# Mutations in a minibinder against SlmA

The target is nucleoid occlusion factor SlmA from Actinobacillus pleuropneumoniae serotype 7.

Target sequence: MIQPTVKMPKKSVKERQQQVLEVLIGLLNSEDGMQRVTTERLAKAVGVSEGALYRYFPSKTKMFEALIERIEQTLTGYINASKRKENTTASTVKAILYTVIEFARKNPGVTRILTGHALMFEDDQLKARVAKFFDGLEFQFANILQMSKLREGKTFEDERALAGYLVNFCEGQFLRLVRSNFSYNQHQHFEKQWALIKPLFE

Starting binder: DEDAETEAVRRLALAQLDRALQFFPGARDDLLEAKKQVRKAKSKEEIIEIMLEVYEELGKQPGEDKIAYYDRFQ

All structures and binding effects here are computed; none of these binders has been made or tested.

## p.Phe73Leu

What happens when leucine replaces the aromatic ring in the binder's tail?

Prediction: The mutation is neutral, and the starting binder remains the baseline. Phe73 rests against target Gln146, whereas Leu73 only grazes it, along with target Ala142 and Glu159. New hydrogen bonds from binder Arg19 and Gln74 may offset the lighter packing.

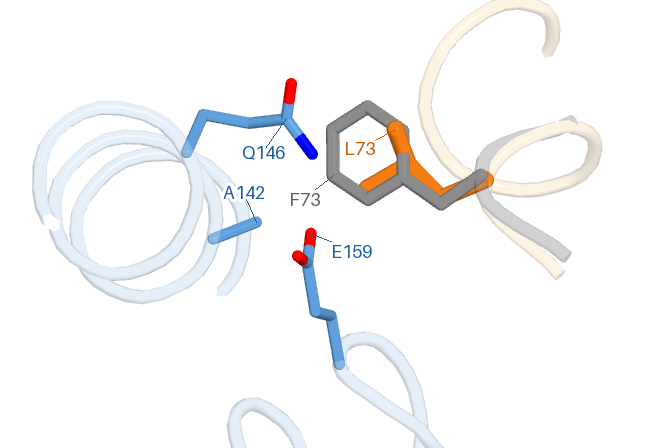
The p.Phe73Leu site with target Ala142, Gln146 and Glu159; the old side chain is gray, the new orange and target residues blue. Here and below, any dashes link polar atoms that lie close in one sampled model; a bond that most other predictions lack is treated as absent in the text.

## p.Leu12Val/p.Glu53Asp/p.Gln74Asn

What does shortening side chains in helix 1, helix 3 and the tail do?

Prediction: The effect is positive, and this candidate becomes the baseline. Val12 packs against target Leu150 and Asp53 forms a salt bridge with target Arg84, partners their longer predecessors only brush. Position 74 still has no stable contact. The firmer contacts may explain the gain, but no mutation is isolated.

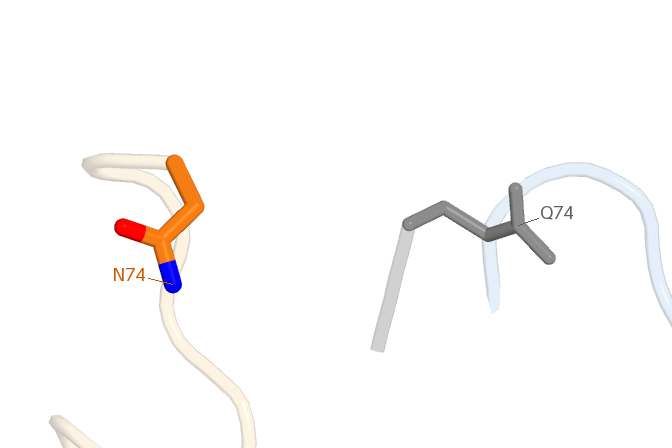
The p.Gln74Asn site, with the old binder overlaid on the new pose and no target residue near enough to draw.

## p.Tyr55Thr/p.Leu58Ala/p.Asp71Trp

How does the binder fare with less bulk on helix 3 and more on helix 4?

Prediction: Modelled affinity is lower, so the baseline stands. Thr55 keeps target Asn143 but loses the tyrosine's packing with Gln146 and Met147, and Ala58 no longer reaches target Phe139. Trp71 gains packing and a hydrogen bond to target Glu138, perhaps too little to repay the losses along helix 3.

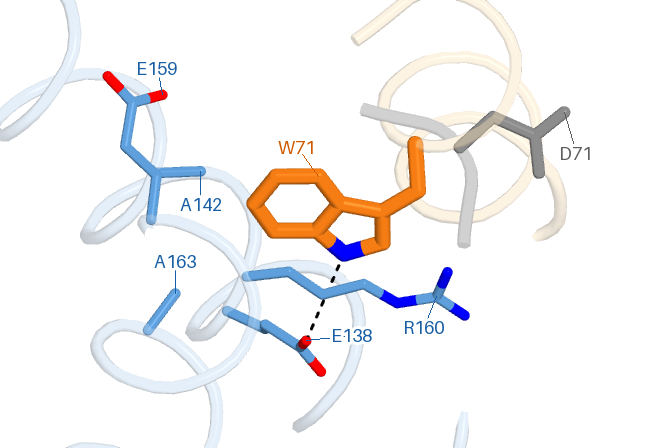
The p.Asp71Trp site with target Glu138, Ala142, Glu159, Arg160 and Ala163.

## p.Ile67Val/p.Arg72Ser

What if helix 4 gives up a methyl group and a positive charge?

Prediction: The pair is neutral and is not retained. Val67 sits against target Asp135 more firmly than isoleucine, while neither residue at 72 holds the target. Small gains and losses elsewhere may cancel.

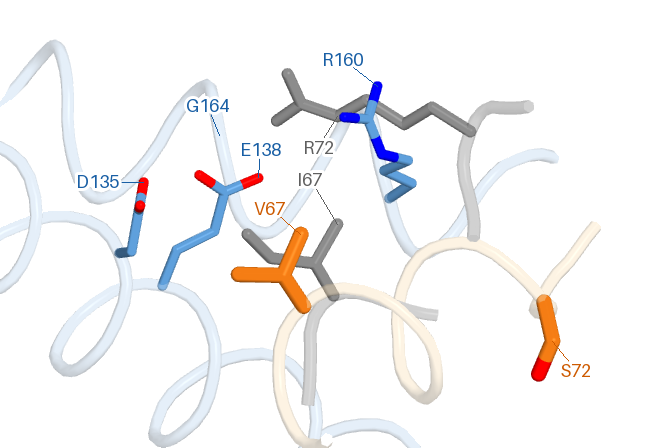
The p.Ile67Val/p.Arg72Ser sites with target Asp135, Glu138, Arg160 and Gly164.

## p.Ile67Val

What does this helix 4 valine do alone?

Prediction: Computed affinity is about the same, and Ile67 stays. The isoleucine's glancing contact with target Asp135 disappears. Since valine is tolerated with or without this contact, it probably contributes little.

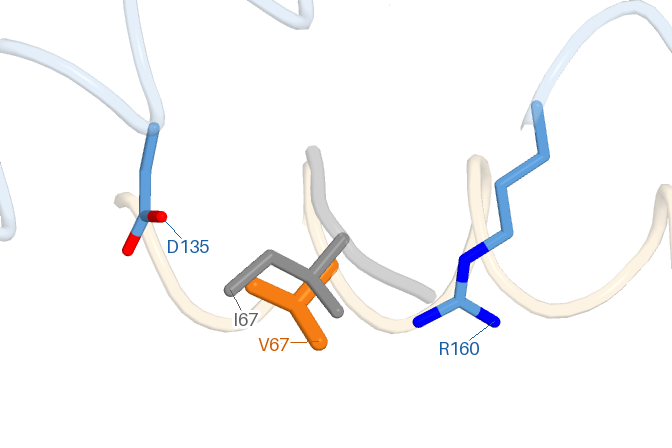
The p.Ile67Val site with target Asp135 and Arg160.

## p.Lys44Val

How does a short hydrophobic residue compare with lysine in helix 3?

Prediction: The exchange is neutral, leaving the baseline unchanged. Lys44 lies along target Arg151 and hydrogen-bonds to its backbone; Val44 merely skims target Leu150. New contacts, including a salt bridge from binder Arg72 to target Glu159, may compensate.

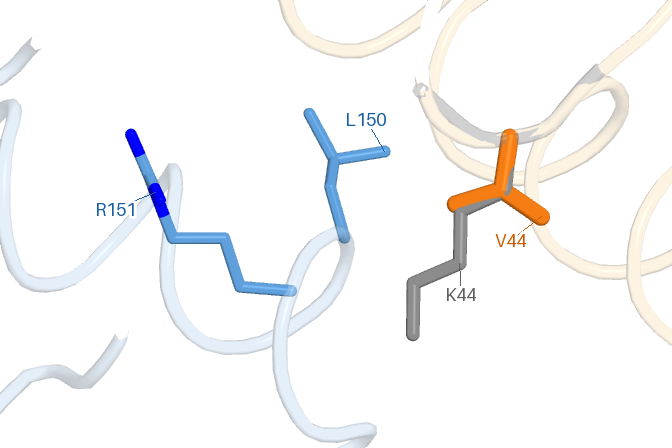
The p.Lys44Val site with target Leu150 and Arg151.

## p.Gln16Thr/p.Asp53Trp/p.Tyr70Phe

What follows from replacing an amide, a carboxylate and a phenol across helices 1, 3 and 4?

Prediction: The combination is strongly deleterious and is dropped. Thr16 loses the glutamine's hydrogen bonds to the backbone and side chain of target Gln146, probably for lack of reach. Uncharged Trp53 cannot keep the salt bridge to target Arg84. Phe70 preserves the tyrosine's packing and adds target Phe139. The polar losses are plausible causes, though their shares are unknown.

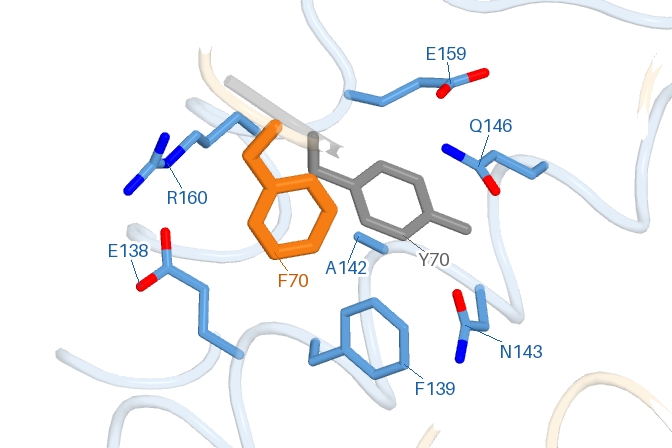
The p.Tyr70Phe site with target residues including Phe139, Ala142 and Arg160.

## p.Arg72Ser

What is the effect of this helix 4 serine by itself?

Prediction: The calculation shows no clear preference, so Arg72 remains. Neither side chain engages the target steadily, which may explain the tolerance even though a few helix 3 contacts lapse.

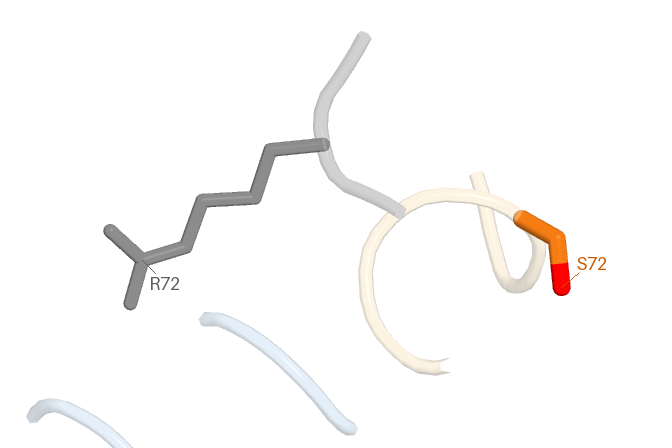
The p.Arg72Ser site, with the old binder superimposed on the new pose and no target residue within drawing range.

## p.Ile48Leu/p.Tyr55Gln

How does helix 3 respond to different branching at 48 and an amide at 55?

Prediction: The result is neutral, and neither mutation is kept. Leu48 meets target Met147, Leu150 and Arg151 as isoleucine does. Gln55 gives up some of the ring's packing but hydrogen-bonds to target Lys83 and the Asn143 backbone, suggesting that polar contacts can substitute here.

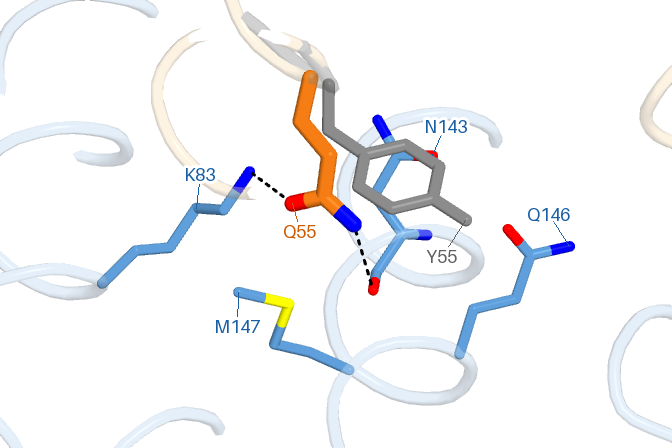
The p.Tyr55Gln site with target Lys83, Asn143, Gln146 and Met147.

## p.Ala8Arg/p.Phe73Leu

What if an arginine in helix 1 accompanies leucine in the tail?

Prediction: This candidate is slightly favored by the calculation and becomes the baseline. Unlike alanine, Arg8 reaches the target, donating hydrogen bonds to the backbone of Lys149 and Leu150. Leu73 makes light contact where Phe73 in the preceding baseline has no steady partner, and binder Asn74 bonds to the backbone of target Glu157. Leucine alone is neutral in the starting binder, which hints at a role for arginine or the pairing.

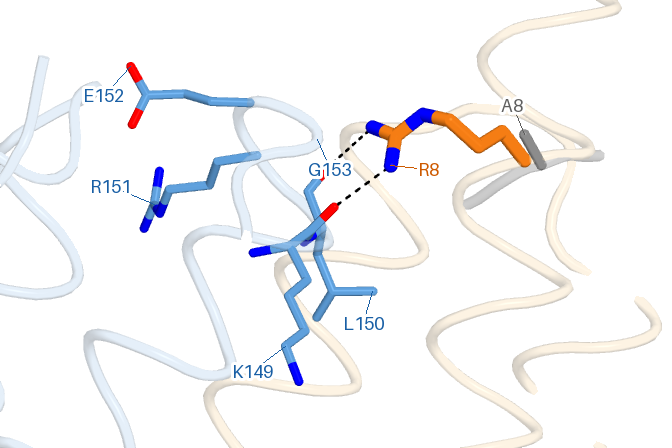
The p.Ala8Arg site with target Lys149 through Gly153.

## p.Val12Ala/p.Gly26Asp/p.Glu49Asp

What comes of alanine in helix 1 plus aspartates in a loop and helix 3?

Prediction: Expected affinity hardly moves, and the baseline holds. Ala12 keeps target Lys149 but loses Leu150, which binder Ala13 now covers. Position 26 stays out of contact. Asp49 loses the glutamate's salt bridge to target Arg84, possibly tolerable because other binder carboxylates lie nearby.

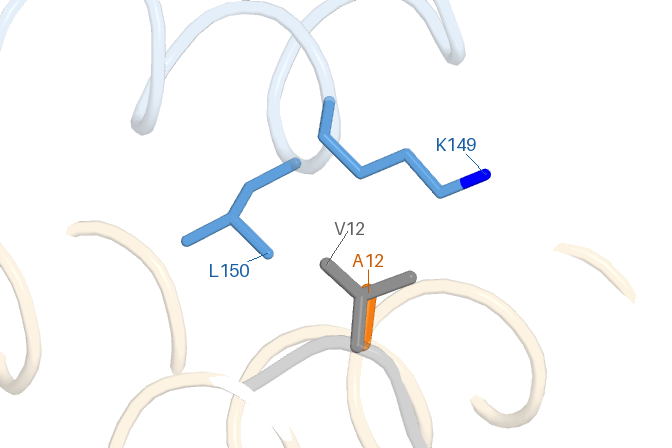
The p.Val12Ala site with target Lys149 and Leu150.

## p.Leu73Tyr/p.Asn74Tyr

How does a tail ending in two tyrosines perform?

Prediction: The effect is neutral, and the pair is set aside. Tyr73 loses the leucine's light contacts. Tyr74 trades hydrogen bonds with the backbone of target Phe156 and Glu157 for bonds to Gln146 and Glu159, apparently an even exchange.

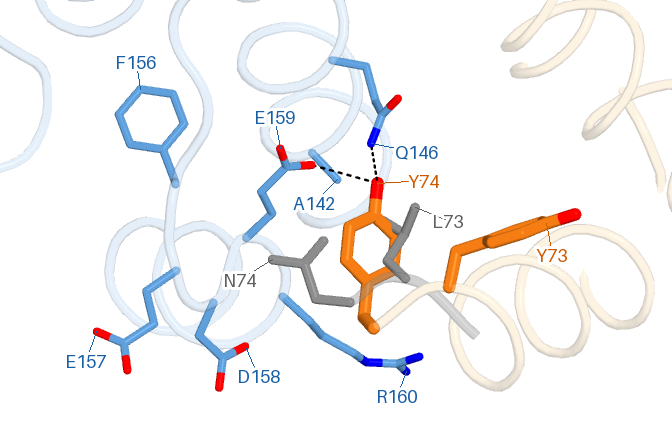
The p.Leu73Tyr/p.Asn74Tyr sites with target Ala142, Gln146 and Phe156 through Arg160.

## p.Arg8Ala/p.Val9Thr/p.Lys66Arg

What if helix 1 takes alanine and threonine while helix 4 takes arginine?

Prediction: Together they are neutral, so the baseline continues. Thr9 and Arg66 preserve packing against target Leu150 and Phe139, respectively. Ala8 forfeits the arginine's hydrogen bonds to the target backbone, so these appear dispensable in this combination.

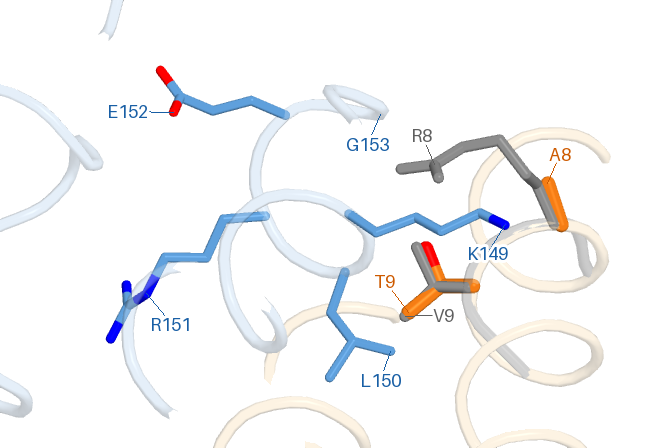
The p.Arg8Ala/p.Val9Thr sites with target Lys149 through Gly153.

## p.Tyr70Met

How does flexible methionine compare with tyrosine in helix 4?

Prediction: The mutation is slightly beneficial and is carried forward. Tyr70 hydrogen-bonds to target Glu138 and the Arg160 backbone. Met70 loses those bonds and contact with target Ala163, but still packs against Glu138, Ala142 and Arg160 and adds Phe139. A pliable nonpolar chain may fit this patch a little better.

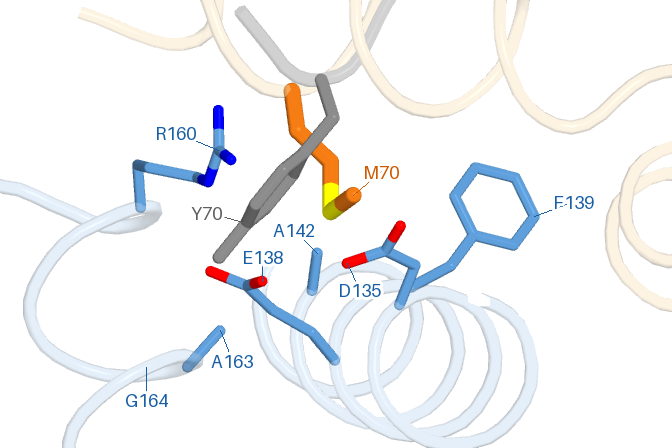
The p.Tyr70Met site with target residues including Glu138, Phe139, Ala142 and Arg160.

## p.Ala8Arg/p.Leu12Val/p.Glu53Asp/p.Tyr70Met/p.Phe73Leu/p.Gln74Asn

These mutations together give the best design overall, strongly favored over the start by the calculation, with a confidently predicted interface.

Final binder: DEDAETERVRRVALAQLDRALQFFPGARDDLLEAKKQVRKAKSKEEIIEIMLDVYEELGKQPGEDKIAYMDRLN

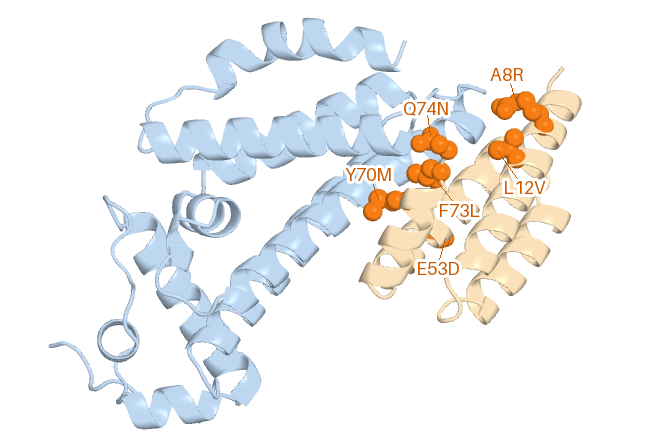
The final complex, with the target pale blue, the binder pale orange and side chains that differ from the start as orange spheres.

The predictions favor nonpolar cover for two target patches. Binder Val9, Val12, Ile48, Met51, Leu52 and Tyr55 surround target Met147 and Leu150, while binder Phe24, Leu58, Tyr69 and Met70 gather at target Phe139.

They also favor polar partners: binder Gln16 for target Gln146, acidic residues at 53 and 56 for target Arg84, and perhaps a long hydrogen-bond donor at 8. Binder positions 44, 67 and 72 tolerate the substitutions tried.

The combinations to avoid, by these predictions, are those that shrink both 55 and 58 while adding bulk at 71, and especially those that strip the polar contacts from 16 and 53 together.